# Reading a Nanobody Interface on an M67 Family Metallopeptidase

What does the binder see when it lands on this target? It sees a mixed surface, built from helices, strands and loops. Greasy and aromatic side chains form its middle, with acidic groups and arginines around them. A good partner must therefore bring both nonpolar side chains and well-placed charges.

The target is an M67 family metallopeptidase from an unclassified member of the Euryarchaeota, and the binder is a nanobody, a single-domain antibody. All structures and outcomes here are computed estimates of interface quality, and no experiment stands behind them.

Target sequence: MKEEPERDREASRPGDATSVQITKSVVEAIKRHGRETYPDEGCGFLLGPDATPRRIDEFRAARNIEAEDRDMRYRVDPAETLGLTKELSGSGREILGFYHSHPDHPARPSVTDLDRGFTWYTYVIVAVEKGRPVDLRAWSLDDRDGRRTFREVEIELV

Starting nanobody: QVQLQESGGGLVQAGGSLRLSCAASGSSSVIFMRGWYRQAPGKQRELLASIILMDRTDYADSVKDRFTISRDNAKNTVYLQINSLKPEDTAVYYCNSSDGFFFGGSEEYWGQGTQVTVSS

Modelled complex:
């Protein structure tokens, strides 16, 4: 007899978790990328299996193609995003979140980040002060109570 | 260049259902259908349901047990099935899409909306 628990397993949002597992290699790759792209905002994709607890175990850098204000904004070519989704199709791996860097600003979401986030994803922001990564934090979007806020998520290094 | 047309709205009694459609045309490149919103008179526009990357769906808590988003790629159309309707669901329903899924630099496209009116 087939169980009907899949709807129950999908009821909770991964972004409601209080922690996320991120491998040490991903954390180091993100910091390196943020350093290398300074003073522009760096960006990229965070990958792993669709599992609970959420585990991010792969980083894919993306190119920031923003024409202006690249130290405060970023844009990823839609073709790059589409290519990655096609690559992952059928693999059991997912885009679990996104990284971007804040050159000379705190590792906290901006108002613009708040307007454009989705509750499913984990957002990792690295603060890069004068070319050095000094802080790295994870965030999830909470839209309960009709108000959109980012809530900090504890990183569990694995 | 992208044009979105919502349809399927109308007057329905409380407890009833409607299926809203959003057809996209005029696109020549990658377009990500993003979601359905609604706006009641005097209220802020509210995100209801999204299709995010890899066809995963996400819903606002207020509607997650009653609304279902789906997509027909062959018709370049996104649907919103809205069930167990209540008078407070009365609003203009909008769909949107984007030529980029992420923040910054993306253009958003909006339809003109379709009215849903739920009578008691």
């Amino acid at each position: 007899m087939k169980e009907e628990p899949e709807r129950d397993r999908e009821a909770s949002r991964p972004g409601d978790a209080t922690s996320v597992q991120i491998t040490k290699s991903v954390v180091e790759a993100i910091k390196r990328h943020g350093r290398e792209t300074y003073p522009d905002e760096g960006c990229g994709f965070l990958l792993g299996p669709d599992a609970t607890p959420r585990r991010i175990d792969e980083f894919r850098a993306a190119r920031n193609i923003e024409a202006e204000d690249r130290d405060m904004r970023y844009r990823v070519d839609p073709a790059e995003t589409l290519g990655l989704t096609k690559e992952l199709s059928g693999s059991g791996r997912e885009i679990l979140g996104f990284y971007h860097s804040h050159p000379d600003h705190p590792a906290r979401p901006s108002v613009t980040d708040l307007d454009r986030g989705f509750t499913w994803y984990t957002y990792v922001i690295v603060a890069v002060e004068k070319g050095r990564p000094v802080d790295l934090r994870a965030w999830s979007l909470d839209d309960r109570d009709g108000r959109r806020t980012f809530r900090e998520v504890e990183i569990e290094l694995v | 260049q992208v044009q979105l047309q919502e349809s399927g709205g109308g007057l329905v009694q409380a407890g009833g259902s409607l299926r809203l459609s959003c057809a996209a045309s005029g696109s020549s490149s990658v377009i990500f259908m993003r979601g359905w919103y609604r706006q009641a008179p005097g209220k802020q526009r509210e995100l209801l349901a999204s299709i995010i990357l890899m066809d995963r769906t996400d819903y606002a808590d207020s509607v997650k047990d009653r609304f279902t988003i789906s997509r027909d790629n062959a018709k370049n159309t996104v649907y919103l099935q809205i069930n167990s309707l209540k008078p407070e669901d009365t609003a203009v329903y909008y769909c949107n899409s984007s030529d980029g899924f992420f923040f910054g630099g993306s253009e958003e496209y909006w339809g003109q909306g379709t009215q849903v009116t739920v009578s008691s």

Residues are numbered sequentially along each chain as shown, not by an antibody scheme.

How does the starting design sit? In its first loop (CDR1), Val30 and Phe32 meet the target's Pro78, Thr81 and Leu82. In the second (CDR2), Ile52 and Leu53 cover nonpolar and aromatic residues, Arg56 forms salt bridges with the target's Asp50 and Glu94, and Asp58 does so with its Arg13. The third (CDR3) lays Phe101, Phe102 and Phe103 across the surface. This is the first working design.

## F32Y and R56F

What happens if CDR1 takes F32Y while CDR2 takes R56F? The pair ranks far worse, and the working design stays. No reliable complex is predicted, so there are no new contacts to compare. Before the change, Arg56 pairs with the target's Asp50 and Glu94 and lies against its Trp120. Phenylalanine carries no charge, so losing those salt bridges may be part of the trouble, though F32Y could contribute too.

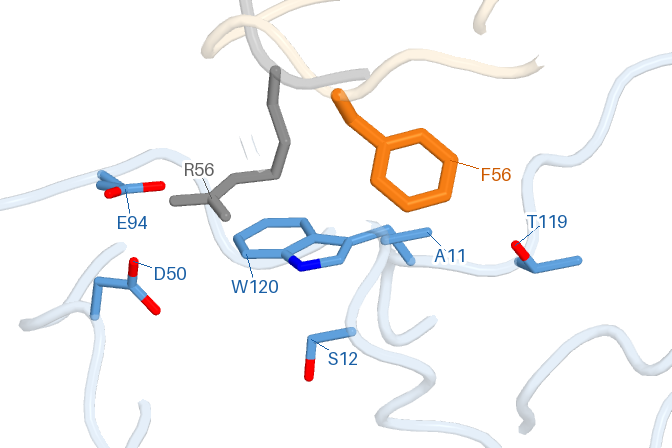
Close-up of R56F, with the old side chain gray, the new one orange, and target residues including Asp50, Glu94 and Trp120 blue. Dashes in these pictures mark polar contacts in a single prediction; the text counts only contacts that most of the models share.

## F102G and F103M

Can two neighboring CDR3 aromatics be replaced, by F102G and F103M? The change is predicted to be tolerated, with binding about the same, so the working design is kept. Phe102 covers the target's Phe45, Val76 and Phe98, while Gly102 makes only slight contact. Met103, however, reaches His100, Pro109, Asp113, Tyr123, Ile125 and Phe150 as the binder settles into a shifted position. Methionine's new nonpolar contacts may offset what glycine gives up.

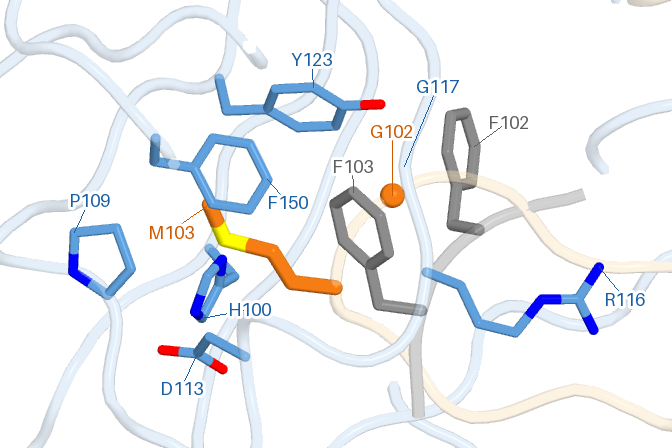
Close-up of F102G and F103M, the old binder laid onto the new pose, with target residues including His100, Asp113, Tyr123 and Phe150.

## V30M, F32P and G105A

What if CDR1 takes V30M and F32P while CDR3 takes G105A? Computed binding stays about level, and the working design does not change. Met30 and Pro32 keep only light contact with the target's Pro78, and Met30 also grazes Leu82. At the other end, Ala105 exchanges a backbone hydrogen bond to Arg75 for a backbone-to-backbone one with Tyr74, and its side chain touches Arg75. The gain in CDR3 may balance the loss in CDR1.

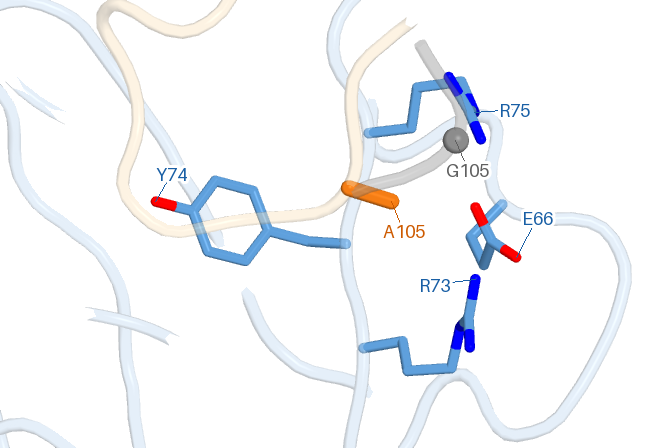
Close-up of G105A, with the target's Glu66, Arg73, Tyr74 and Arg75.

## I52T, L53A and G104E

How does the interface respond to I52T and L53A in CDR2, joined by G104E in CDR3? These mutations are predicted to diminish binding sharply, so they are dropped. Thr52 loses the target's Trp120, though it gains a hydrogen bond to Tyr121. Ala53 gives up contacts with Thr81, Ile95 and Phe98, along with a backbone hydrogen bond to Tyr121. Glu104 lies near the target's Glu41 and Asp113, where like charges probably repel. The round cannot say which mutation costs most.

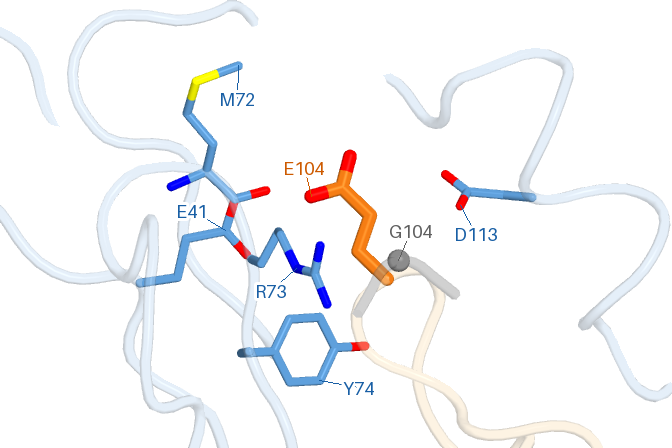
Close-up of G104E, the old binder laid onto the new pose, with target residues including Glu41, Tyr74 and Asp113.

## R34H, R56F and F103I

What follows from R34H in CDR1, R56F in CDR2 and F103I in CDR3? The trio is predicted to be severely damaging, and the working design stands. Again no dependable complex emerges. Arg34 touches the target only lightly to begin with, but Arg56 holds its two salt bridges and Phe103 lies against Tyr74, Arg116 and Tyr123. This is the second poor result that includes R56F, which fits a need for positive charge there without proving it.

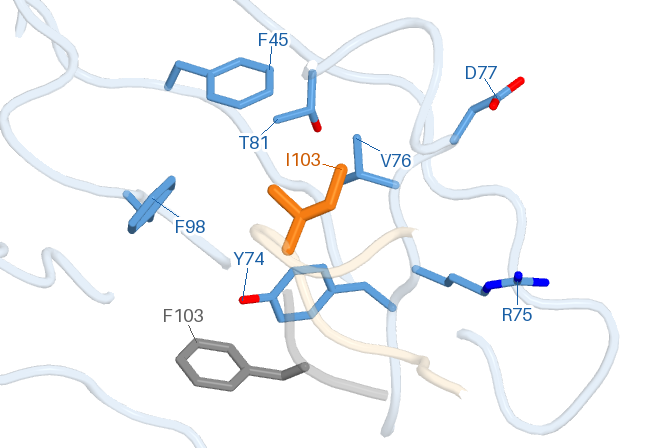
Close-up of F103I, the variant laid onto the earlier design's pose, with target residues including Tyr74, Val76 and Phe98.

## F32L, G100N and G105D

What do F32L in CDR1 and G100N with G105D in CDR3 do together? They are predicted to boost binding, and all three are carried forward into a new working design. Leu32 keeps the target's Pro78 and Thr81 and adds Leu82. Asn100 has only slight contact, with Phe118. Asp105 forms a salt bridge with Arg73, and its backbone hydrogen-bonds to Tyr74 and Arg75. A negative side chain suits this arginine-rich edge, even with Glu66 close by, but the round does not isolate its share.

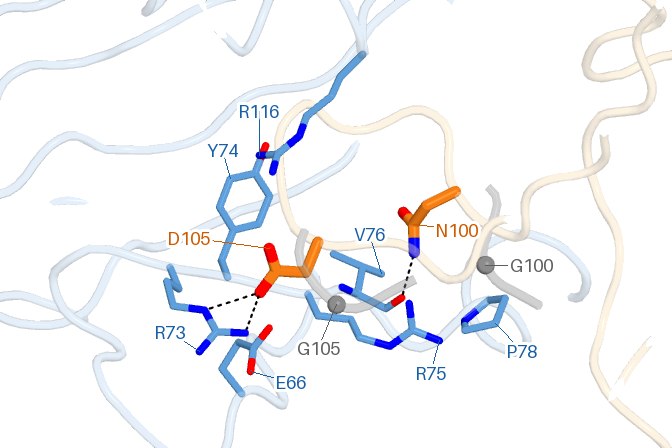
Close-up of G100N and G105D, with target residues including Glu66, Arg73, Tyr74 and Arg75.

## I52Y and R56Y

Could tyrosines serve in CDR2, through I52Y and R56Y? The pair is predicted to bind much more weakly, so the working design remains. Tyr52 keeps the target's Phe118, Trp120 and Tyr121 and even adds a hydrogen bond to Thr119. Tyr56 still meets Trp120 and hydrogen-bonds to Asp50, but both salt bridges are gone. A neutral hydrogen bond may be a poor substitute for paired charges. The binder's Asp61 also loses its salt bridge with the target's Arg13.

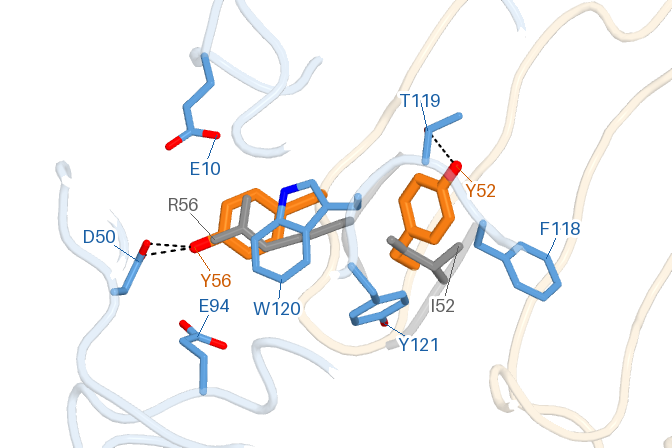
Close-up of I52Y and R56Y, with target residues including Asp50, Glu94, Thr119 and Trp120.

## L53T and F101M

What becomes of the middle of the interface with L53T in CDR2 and F101M in CDR3? The combination ranks worse and is set aside. Thr53 loses firm contact with the target's Thr81, Ile95 and Tyr121, and the backbone hydrogen bond to Tyr121 goes as well. Met101 keeps Phe98, Tyr121 and the backbone bond to Tyr123 but leaves Phe118. Threonine is smaller and more polar than leucine, which may suit this greasy patch less well.

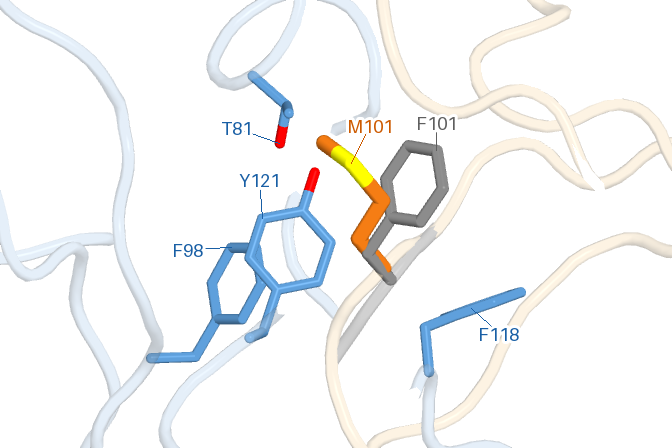
Close-up of F101M, with the target's Thr81, Phe98, Phe118 and Tyr121.

## N100L and F101L

Do two adjacent leucines help CDR3, by way of N100L and F101L? Computed binding goes down, and the working design is unchanged. Leu100 finds no steady contact. Leu101 still covers the target's Phe98, Phe118 and Tyr121 but loses the backbone hydrogen bond to Tyr123. Nearby, the binder's Leu53 also lets go of Thr81, Ile95 and its backbone bond to Tyr121. Those lost hydrogen bonds may explain part of the drop, though not which mutation causes it.

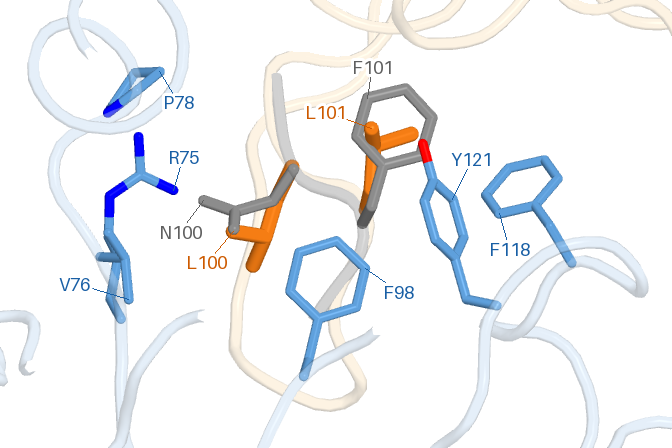
Close-up of N100L and F101L, with target residues including Pro78, Phe98, Phe118 and Tyr121.

## N100D and S106N

How does CDR3 take N100D and S106N? The two are predicted to be strongly damaging, and neither is kept. Asp100 makes slight contact with the target's Arg75, and Asn106 does the same with Arg75 and Arg116. Meanwhile Asp105 loses its touch on Glu66 and its backbone pairing with Tyr74, and Gly104's backbone bond moves from Tyr74 to Arg116. Disturbed backbone bonding may matter, but these contacts do not fully explain so large a fall.

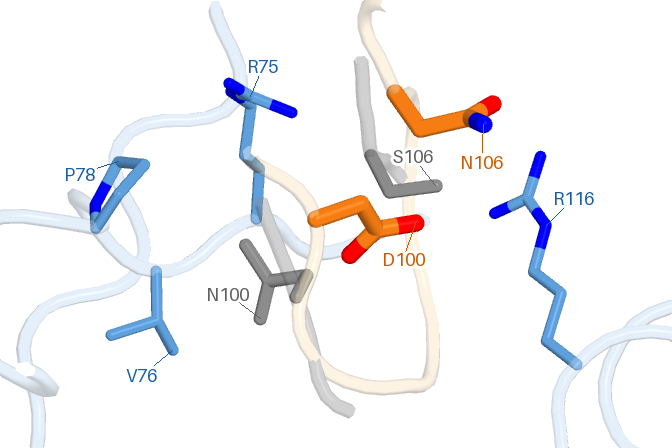
Close-up of N100D and S106N, with the target's Arg75, Val76, Pro78 and Arg116.

## F103Q and E107T

What if polar F103Q is paired with E107T, just beyond it in CDR3? Predicted binding is about the same, and the working design is retained. Gln103 leaves the target's Gly117 and Phe150 but still meets His100, Asp113 and Tyr123, and its side chain hydrogen-bonds to the backbone of Asp113. Thr107 gains a hydrogen bond to Arg75, while Asp105 loses its backbone bond to that same residue. The new polar contacts may roughly repay the lost aromatic ones.

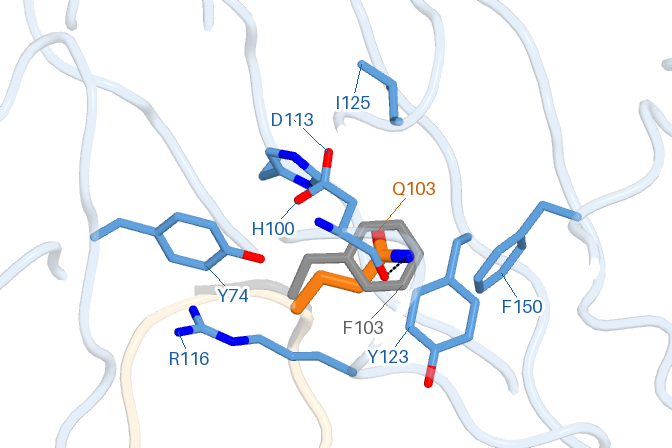
Close-up of F103Q, with target residues including His100, Asp113, Arg116 and Phe150.

## L32Y, D55H and F102W

Can larger rings replace smaller side chains, with L32Y in CDR1, D55H in CDR2 and F102W in CDR3? The trio ranks far worse, and the working design holds. No trustworthy complex is predicted, so the contacts cannot assign blame. Beforehand, Leu32 meets Pro78, Thr81 and Leu82 on the target, Phe102 meets Phe45, Tyr74, Val76 and Phe98, and Asp55 has no steady contact. Tryptophan's bulk may be hard to place at position 102.

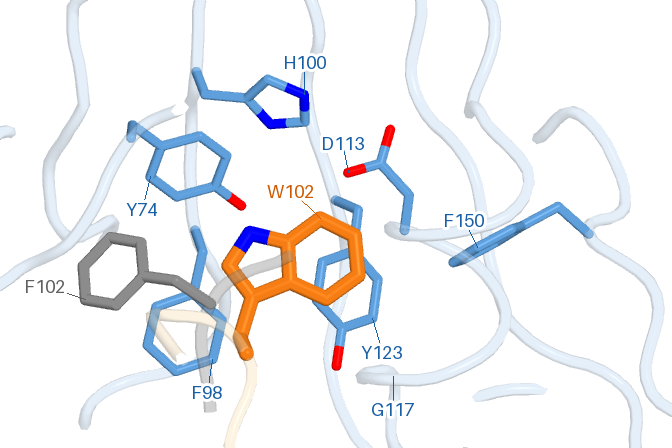
Close-up of F102W, with target residues including Tyr74, Phe98, His100 and Tyr123.

## F102S and G104P

What do F102S and G104P do to the tip of CDR3? They are predicted to bind more weakly and are not adopted. Ser102 keeps the target's Tyr74 but leaves Phe45, Val76 and Phe98. Pro104 also lies against Tyr74, yet the backbone hydrogen bond that Gly104 makes there disappears. Proline has less capacity for backbone hydrogen bonding than glycine, a plausible cause, though the polar serine may share it.

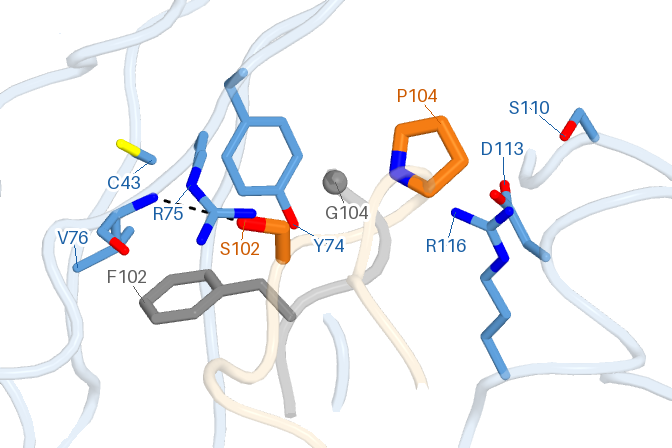
Close-up of F102S and G104P, with target residues including Tyr74, Val76, Asp113 and Arg116.

## F101L and F102A

How does CDR3 fare with F101L and F102A? The pair is predicted to be advantageous, and both mutations enter the working design. Leu101 keeps everything Phe101 has: the target's Phe98, Phe118 and Tyr121, plus the backbone hydrogen bond to Tyr123. Ala102 retains only Phe98. The binder shifts, Phe103 gains Pro109, and Leu32 loses Pro78 and Leu82. The contacts alone do not account for the gain; perhaps a small nonpolar side chain is simply easier to accommodate at 102.

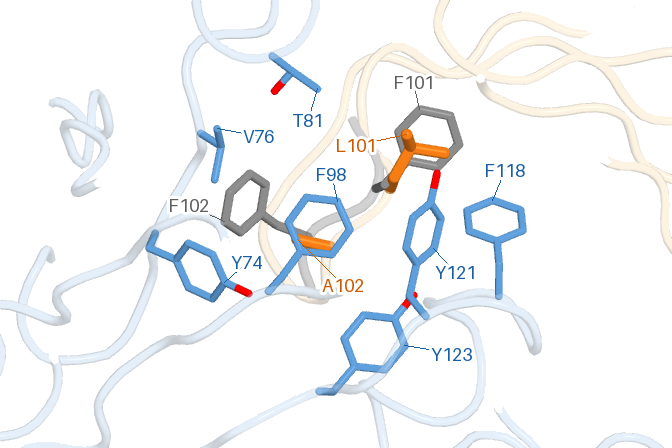
Close-up of F101L and F102A, with target residues including Tyr74, Phe98, Phe118 and Tyr121.

## L32T and N100R

What is the effect of L32T in CDR1 with N100R in CDR3? Computed binding goes down steeply, and the working design stays put. Thr32 still touches the target's Thr81 and adds Leu82. Arg100 gains contact with Arg116, and its side chain hydrogen-bonds to that residue's backbone, while Phe103 loses Arg116. Placing one arginine beside another may cost more than the hydrogen bond returns, though L32T cannot be excluded.

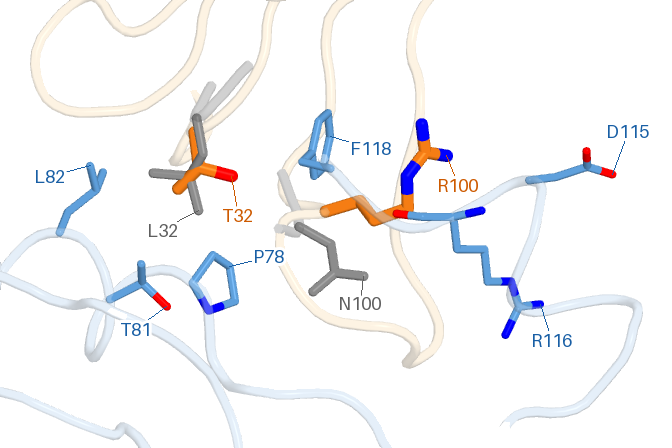
Close-up of L32T and N100R, with target residues including Thr81, Leu82, Arg116 and Phe118.

## R56L, L101V and A102V

Will aliphatic side chains do, with R56L in CDR2 and L101V and A102V in CDR3? The set is predicted to diminish binding greatly, so it is rejected. Leu56 keeps the target's Trp120 but not the salt bridges with Asp50 and Glu94. Val101 loses Tyr121 and the backbone bond to Tyr123, while Val102 adds Tyr74. The missing charge pairing is a reasonable suspect, but the CDR3 changes come with it.

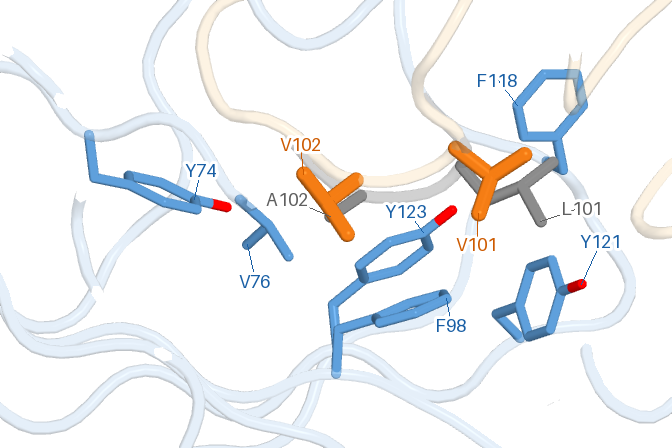
Close-up of L101V and A102V, with target residues including Tyr74, Phe98, Tyr121 and Tyr123.

## D105W and S106W

Can tryptophans cover the arginine-rich edge, through D105W and S106W? They rank worse, and the working design is kept. Trp105 lies against the target's Glu66, Arg73 and Arg75 and preserves the backbone pairing with Tyr74. Trp106 reaches Arg116 and Phe118. What vanishes is Asp105's pair of salt bridges with Arg73 and Arg116, and broad aromatic contact may not make up for that lost charge.

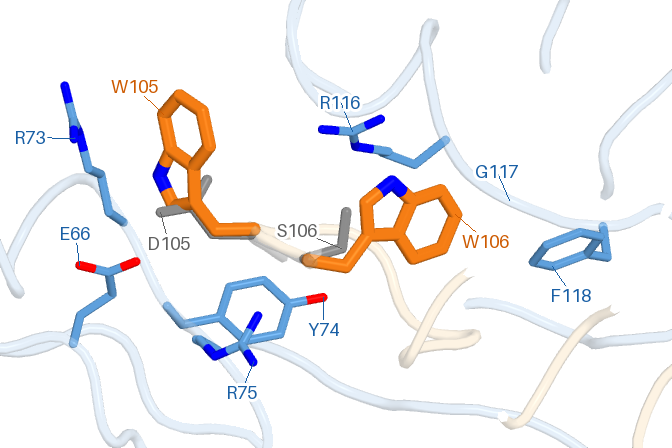
Close-up of D105W and S106W, with target residues including Glu66, Arg73, Arg75 and Arg116.

## V30L, S50E and D58E

What happens when V30L in CDR1 joins S50E and D58E in CDR2? The trio is predicted to be heavily damaging and is not carried forward. Leu30 keeps the target's Pro78 and trades Leu82 for Ala79. Glu50 now lies against Phe118. Glu58 keeps its negative charge but only grazes Arg13 and Thr119, losing the salt bridge and hydrogen bond that Asp58 makes. The longer side chain may fit this spot poorly, though its partners could also contribute.

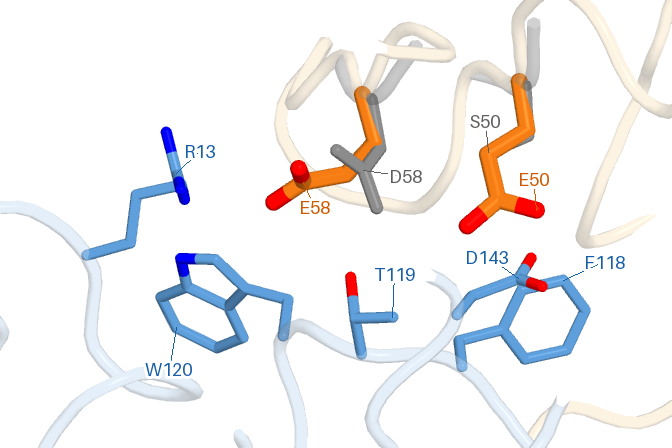
Close-up of S50E and D58E, with target residues including Arg13, Phe118, Thr119 and Asp143.

## The best design overall

Which design comes out on top? It is the working design formed when F101L and F102A join F32L, G100N and G105D. It is predicted to bind far more tightly than the starting nanobody.

Best design: QVQLQESGGGLVQAGGSLRLSCAASGSSSVILMRGWYRQAPGKQRELLASIILMDRTDYADSVKDRFTISRDNAKNTVYLQINSLKPEDTAVYYCNSSDNLAFGDSEEYWGQGTQVTVSS

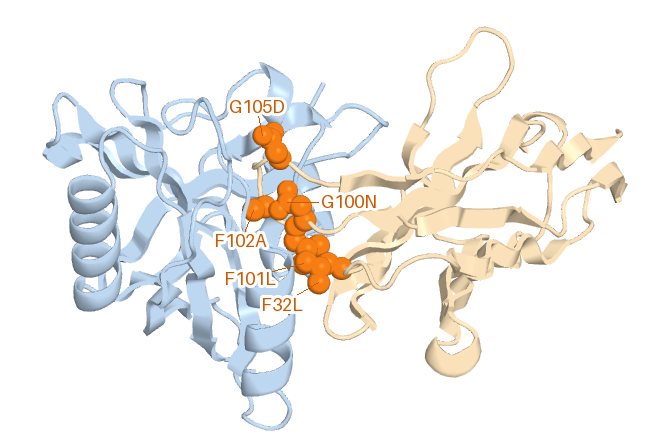
The whole final complex, target pale blue and binder pale orange, with the side chains that differ from the start as orange spheres.

## What this target wants from a binder

Which positions carry the predicted interface? In CDR2, the predictions favor arginine at 56, facing the target's Asp50 and Glu94. Phenylalanine, tyrosine and leucine all appear there in far worse designs, though always with other mutations. Aspartate at 58 suits Arg13 and Thr119, and the one trial of glutamate there goes badly in company. Ile52 and Leu53 supply nonpolar cover, and the smaller or more polar substitutes at 53 appear only in poorer designs.

In CDR3, aspartate at 105 answers Arg73 and Arg116. Leucine at 101 covers Phe98, Phe118 and Tyr121, although its result depends on its neighbors. Position 102 seems to favor a small nonpolar alanine; glycine is tolerated in an earlier design, while serine, valine and tryptophan come with losses. Position 103 is more forgiving, since phenylalanine, methionine and glutamine all hold up. Glycine at 104 keeps a useful backbone bond to Tyr74.

In CDR1, leucine at 32 is the favored nonpolar choice, and tyrosine appears there only in failed combinations.

What should a designer avoid? The predictions speak against giving up the charge at 56, placing acid at 104 near Glu41 and Asp113, and, more tentatively, changing Asn100 to leucine, aspartate or arginine. Most mutations are tried in groups, so these are leanings to test one at a time, not settled rules.